The target is a rhodanese domain-containing protein from a Marinimicrobia bacterium.

Target sequence: MKSIDVLELKKIMDEKQKYTLLDVREQNEVNHASINPHTHIPLGDIVNRSVELTKKQPIIVMCHTGVRSAQACEVLTKLDFDVYNLDGGIDMWSKSVDPTVPIY

Starting binder: SKEAVRARLRSQVTYIKQVFKERTKTKKEFKKLAEETYDKYKAAWGVMAEIAKGAGEMNEKDVKEFMEMFEKIWAEVAEMVAEEVERDGNN

All structures and binding changes here come from computation, not experiment.

## Step 1: A43F and I51L

In the parent, the best design so far, helix 2 rests A43 against target K78 and I51 against target Q71. How would predicted binding shift with A43F and I51L?

Result: It would probably weaken sharply, so the parent stays. No reliable complex emerges. Phenylalanine may crowd a spot suited to alanine, though leucine's different branching could also matter.

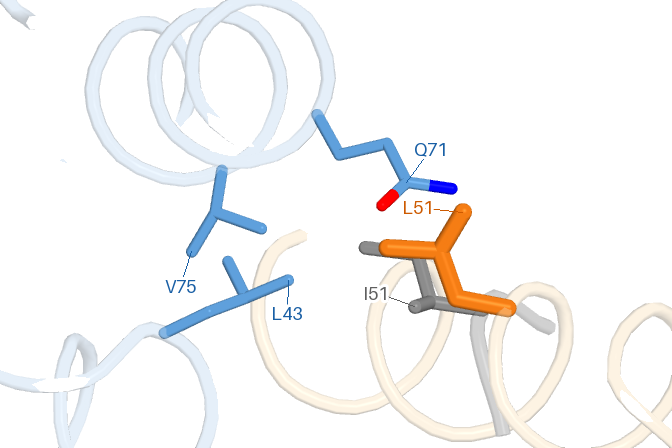
I51L overlaid on the parent's pose near target L43, Q71 and V75, with the old side chain gray, the new one orange and target residues blue. Throughout, dashed lines are the polar contacts of just the one model drawn; only those that persist from model to model count as bonds in the text.

## Step 2: Y41E and A43V

On helix 2, binder Y41 lies against target V47 and L79, and binder A43 meets target K78. After Y41E and A43V, is modelled binding more or less avid?

Result: Much less avid, it seems, and both mutations are dropped. The binder's placement is uncertain. Glutamate plausibly fails to cover two hydrophobic side chains as a ring does, and valine is less comfortable in helices than alanine.

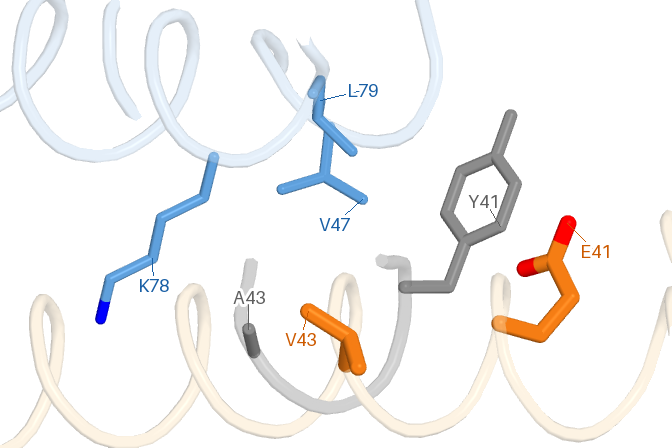
Y41E and A43V beside target V47, K78 and L79.

## Step 3: Y15R and I51A

Binder Y15, on helix 1, touches target V51, while binder I51 touches target Q71. Consider Y15R with I51A. Do they raise, lower or preserve binding?

Result: They lower predicted binding greatly, leaving no dependable pose, and are discarded. Losing a ring and shortening isoleucine may strip nonpolar contact from both helices.

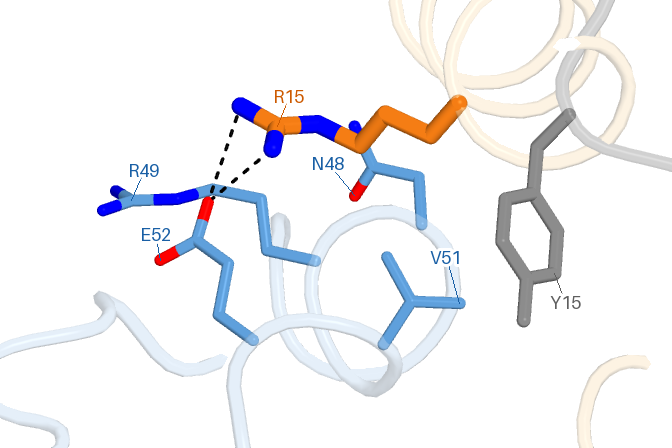
Y15R near target N48, R49, V51 and E52.

## Step 4: Y15F and M48Q

Binder Y15 contacts target V51, and binder M48, on helix 2, nestles against target G44, V47 and V75. Is the Y15F, M48Q variant expected to be a stronger binder than the parent?

Result: No, it is predicted to be weaker and is set aside. F15 still meets target V51. Q48 keeps target V47 and hydrogen-bonds to the backbone of target L43, but loses G44 and V75. A polar amide may replace methionine poorly here, although the missing tyrosine hydroxyl could contribute.

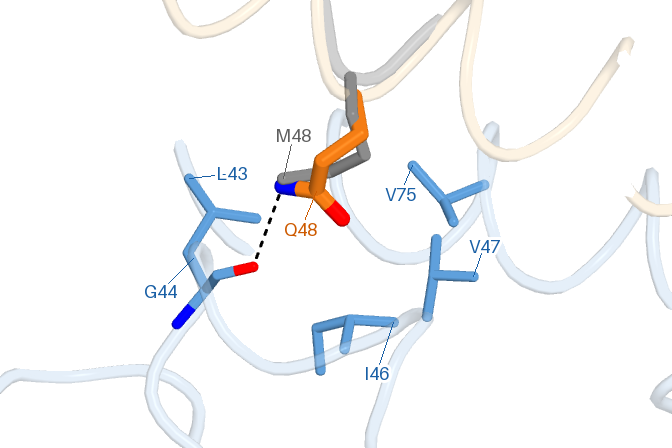
M48Q among target L43, G44, I46, V47 and V75.

## Step 5: R8E and K40R

Binder R8, on helix 1, hydrogen-bonds to the target's G44 backbone, forms a salt bridge with its D45 and touches its N48. Binder K40, on helix 2, pairs with target D80 and lies near the like-charged target K55. Rate R8E with K40R: helps, hurts or neutral?

Result: The pair hurts badly in the prediction, with no convincing complex, and is not kept. K40R preserves charge, so the likelier cause is R8E, which would face target D45 with another acid.

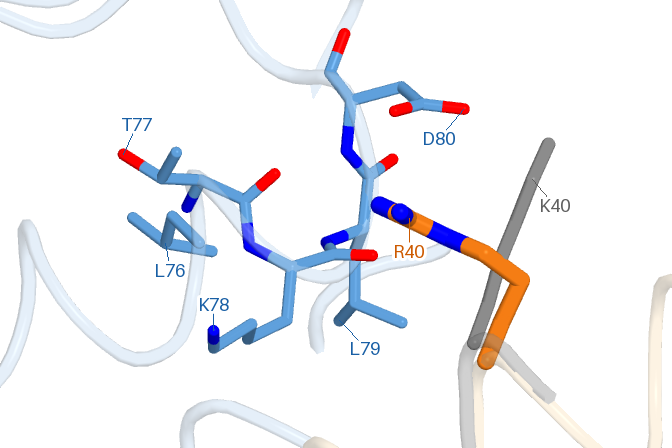
K40R overlaid on the parent's pose near target K78, L79 and D80.

## Step 6: A44D and V47R

In mid-helix 2, binder A44 sits against target V47 and L79, and binder V47 against target E74, V75 and K78. What would A44D and V47R do to computed binding?

Result: It would likely fall steeply, so the parent remains. The pose is unresolved. Burying charges against the target's valines and leucine is probably costly, even with target E74 available to arginine.

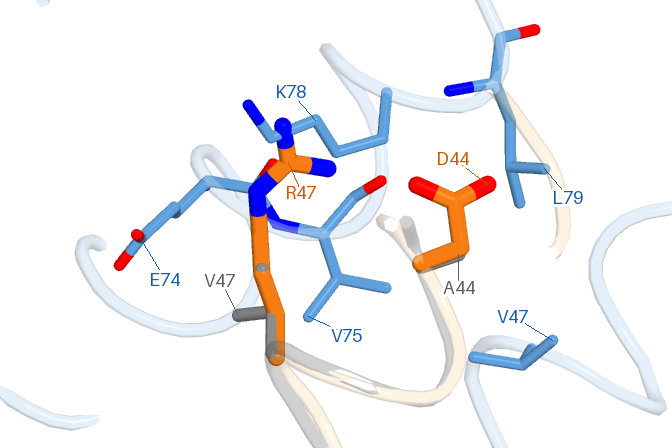
A44D and V47R overlaid on the parent's pose near target V47, E74, V75, K78 and L79.

## Step 7: S11Y and Y15W

On helix 1, binder S11 grazes target N48, and binder Y15 leans on target V51. After S11Y and Y15W, is the binder expected to hold on more or less avidly?

Result: Apparently neither; predicted binding is about the same, and the parent is retained. Y11 still only brushes target N48, and W15 keeps target V51. Both positions seem to have room for larger rings without profiting from them.

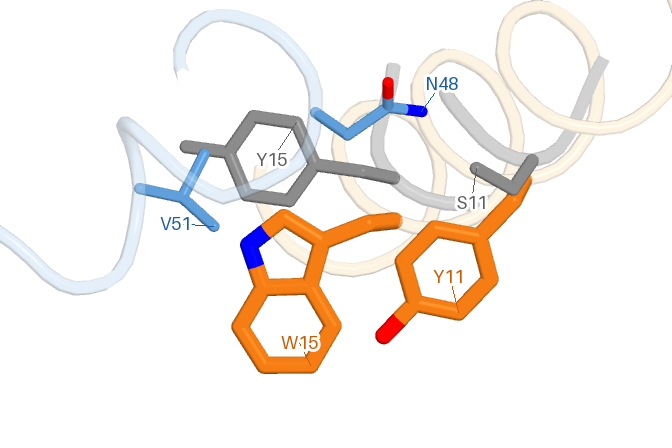
S11Y and Y15W beside target N48 and V51.

## Step 8: R8I and I51N

Binder R8 engages target G44, D45 and N48, while binder I51 meets target Q71. Consider R8I with I51N. Is binding raised, lowered or preserved?

Result: Lowered, by prediction, and neither is kept. I8 touches only target N48, and N51 stays against target Q71. Isoleucine can supply neither arginine's salt bridge nor its hydrogen bond, a plausible cause, though asparagine also offers less nonpolar surface.

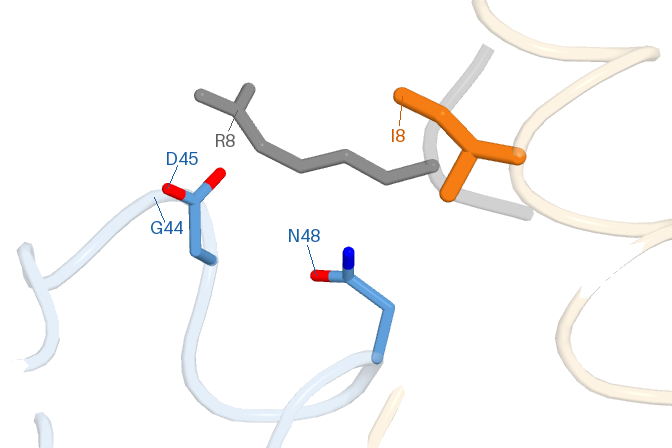
R8I near target G44, D45 and N48.

## Step 9: V47E and I51Q

Binder V47 fits against target E74, V75 and K78, and binder I51, a turn further along, against target Q71. Is the V47E, I51Q variant predicted to bind more strongly than the parent?

Result: No, it is modelled as far weaker, without a trustworthy pose, and is dropped. Two hydrophobic contacts turn polar together, and the glutamate may be repelled by target E74 despite the nearby K78.

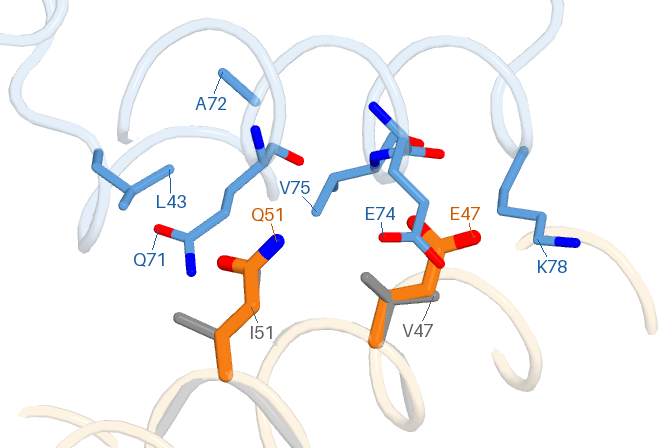
V47E and I51Q overlaid on the parent's pose near target Q71, E74, V75 and K78.

## Step 10: Y41W and A43D

Binder Y41 covers target V47 and L79, and binder A43 adjoins target K78. Do Y41W and A43D help, hurt or make no difference?

Result: They hurt predicted binding, and the parent stands. W41 and D43 keep the same partners, with no salt bridge to target K78. The contacts do not explain the loss, though aspartate's poor fit to helices might.

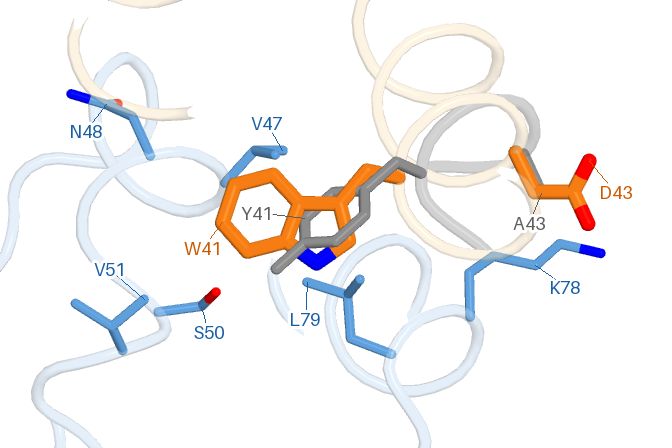
Y41W and A43D near target V47, V51, K78 and L79.

## Step 11: Q12H and V47W

Binder Q12, on helix 1, only skims target V47 and N48, whereas the binder's own V47 presses on target E74, V75 and K78. How would modelled binding respond to Q12H and V47W?

Result: It would probably weaken a great deal, so both are abandoned. No credible complex forms. Tryptophan may be too large for valine's place against the target helix, though histidine's share is unknown.

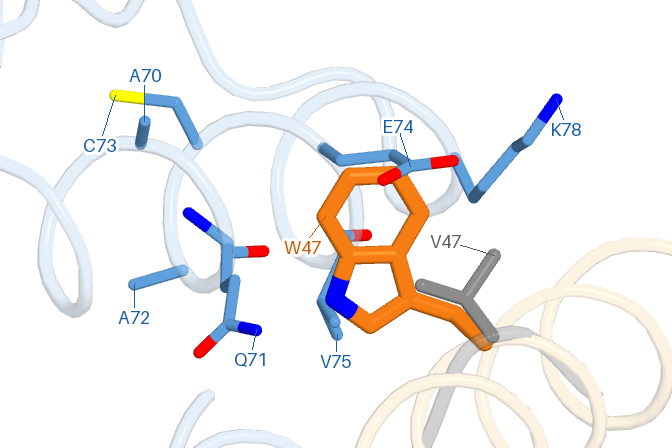
V47W overlaid on the parent's pose near target Q71, E74, V75 and K78.

## Step 12: R8H and A43E

Binder R8 reaches target G44, D45 and N48, and binder A43 touches target K78. After R8H and A43E, is the binder predicted to grip the target more or less avidly?

Result: Less avidly, it seems, and the parent continues. H8 hydrogen-bonds to target N48 but misses G44 and D45. E43 gains a salt bridge with target K78, and binder K40 is no longer close to target K55. These apparent gains may not repay the loss of arginine's contacts.

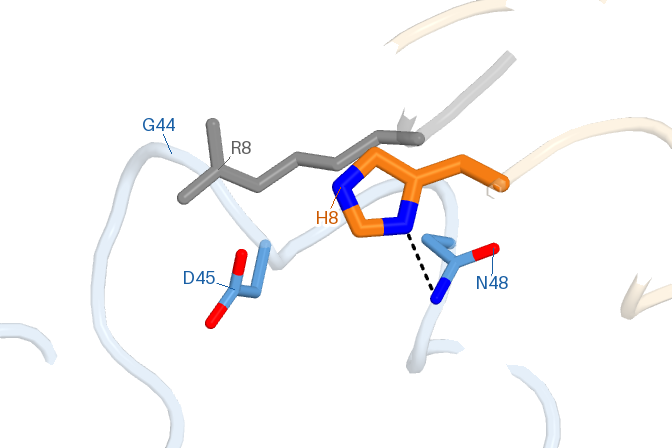
R8H near target G44, D45 and N48.

## Step 13: Y15F and A43W

Binder Y15 rests on target V51, and binder A43 on target K78. Consider Y15F with A43W. Do they raise, lower or preserve binding?

Result: They lower it drastically in the model, which finds no firm pose, so neither stays. Y15F still allowed a complex in step 4, which casts suspicion on tryptophan's bulk at position 43.

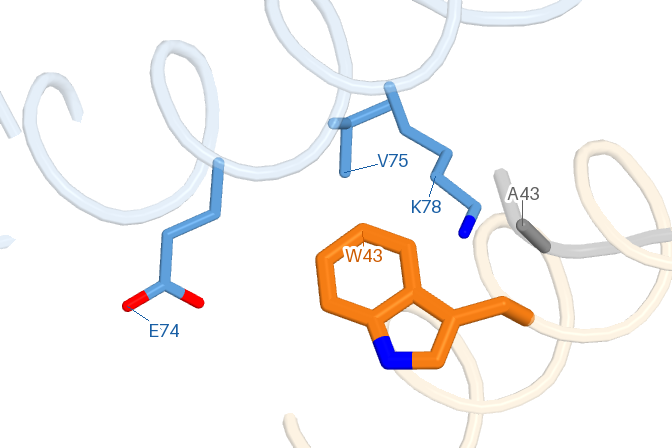
A43W beside target E74, V75 and K78.

## Step 14: R8H and A44M

Binder R8 contacts target G44, D45 and N48, while binder A44 tucks against target V47 and L79. Is the R8H, A44M variant expected to be stronger than the parent?

Result: No, its computed binding is much weaker and its placement unclear, so it is discarded. R8H accompanied a milder loss in step 12, suggesting that methionine overfills the space around alanine.

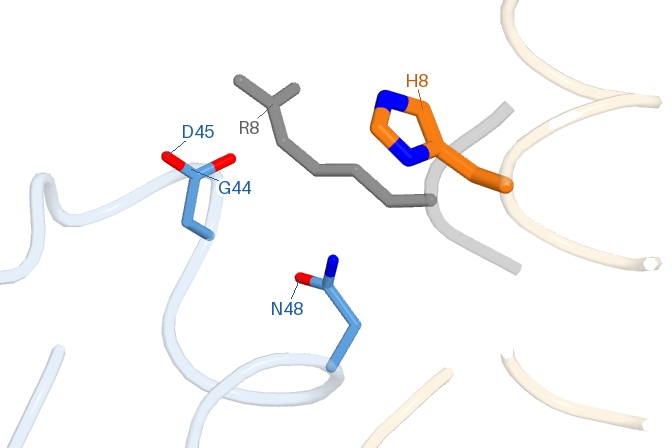
R8H overlaid on the parent's pose near target G44, D45 and N48.

## Step 15: A43F and I51M

Binder A43 and I51 touch target K78 and Q71, respectively. Rate A43F with I51M: helps, hurts or neutral?

Result: The pair hurts predicted binding severely and is not adopted. F43 adds target E74 to its contacts, and M51 adds target L43. However, binder V47 loses target E74, and binder K40 eases away from target D80 and K55. The larger side chains may displace helix 2 from its seat.

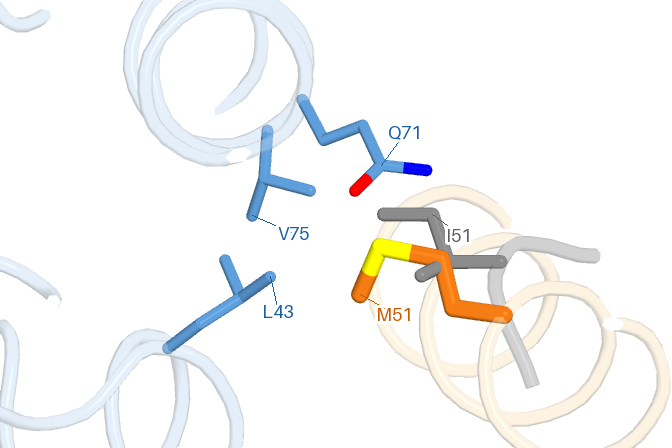
I51M near target L43, Q71 and V75.

## Step 16: E22K and A34V

Neither binder E22, on helix 1, nor binder A34, on helix 2, has a lasting contact with the target. How would predicted binding shift with E22K and A34V?

Result: It would probably strengthen, and this variant becomes the parent. K22 and V34 also stay off the target, while target N48 gains contact with binder Y15 and loses its packing with binder R8. The contacts offer no clear explanation, though the binder's helices may settle differently.

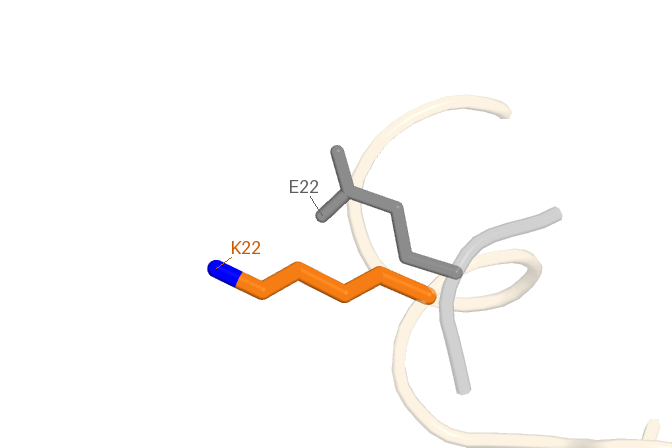
E22K, with the earlier binder overlaid on the variant's pose and no target residue near enough to draw.

## Step 17: Y41F and E86D

Binder Y41 lies on target V47 and L79, while binder E86, on helix 3, makes no consistent target contact. After Y41F and E86D, is computed binding more or less avid?

Result: More avid, it seems, and both join the parent. F41 keeps the same partners, and D86 remains away from the interface. Binder Q12 now hydrogen-bonds to the target's G44 backbone and lies against its N48, and binder Y15 hydrogen-bonds to target E52. Binder R8 and M48 give up some contact around target G44. Shedding a hydroxyl beside hydrophobic residues may improve the fit, but E86D could contribute.

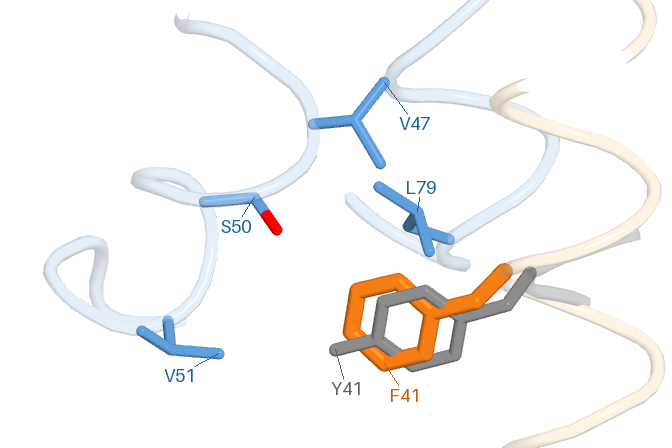
Y41F near target V47, S50, V51 and L79.

## Step 18: Q12R and A43G

Binder Q12 hydrogen-bonds to target N48 and the G44 backbone, and binder A43 meets target K78. Consider Q12R with A43G. Is binding raised, lowered or preserved?

Result: Lowered greatly, by prediction, so both are dropped. R12 keeps the bond to target G44 and forms a salt bridge with target D45, but binder R8 loses both interactions. The hydrogen bond to target N48 also disappears, and G43 hardly reaches target K78. The arginines probably compete for one site, while glycine may loosen helix 2.

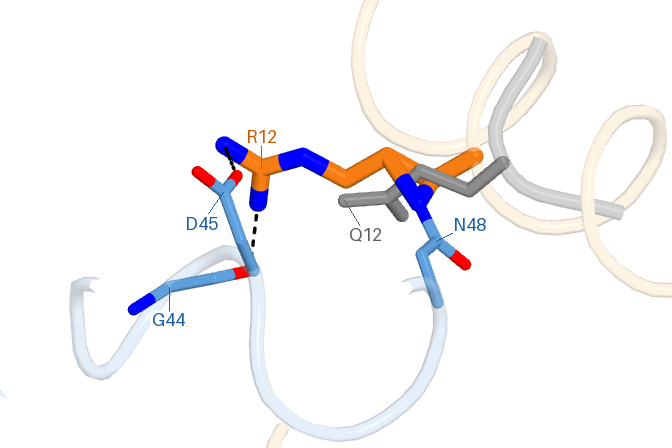
Q12R near target G44, D45 and N48.

## What this target wants

The best design comes from step 17. It carries E22K, A34V, Y41F and E86D, has a confidently modelled interface, and is predicted to bind far better than the start.

Final binder: SKEAVRARLRSQVTYIKQVFKKRTKTKKEFKKLVEETYDKFKAAWGVMAEIAKGAGEMNEKDVKEFMEMFEKIWAEVAEMVAEEVDRDGNN

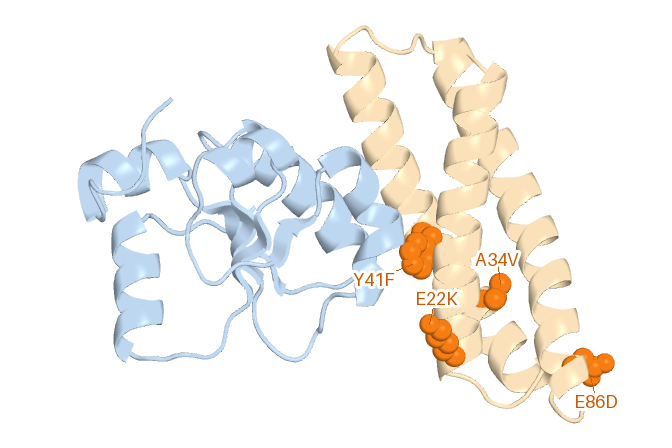
The final complex, with the target pale blue, the binder pale orange and the side chains that differ from the start as orange spheres.

Because mutations came in pairs, single-position preferences are inferences. On binder helix 2, the predictions favor a close hydrophobic fit: F41 and a small A44 against target V47 and L79, W45 against target V47 and N48, a compact V47 against target V75, M48 against target L43 and V75, and I51 against target Q71. At the edge, they favor alanine at binder position 43 beside target K78, and a positive K40 facing target D80.

On binder helix 1, they favor R8 for target D45 and the G44 backbone, with a neutral Q12 hydrogen-bonding to target G44 and N48. Binder position 15 suits an aromatic ring against target V51, and tyrosine can also bond to target E52. Binder I16 and V19 add nonpolar cover on target V51, whose backbone accepts a hydrogen bond from binder R23.

The predictions argue against replacing binder R8 or adding a rival arginine at 12, placing charged or polar side chains at binder positions 41, 44, 47, 48 or 51, and adding bulk at 43, 44 or 47.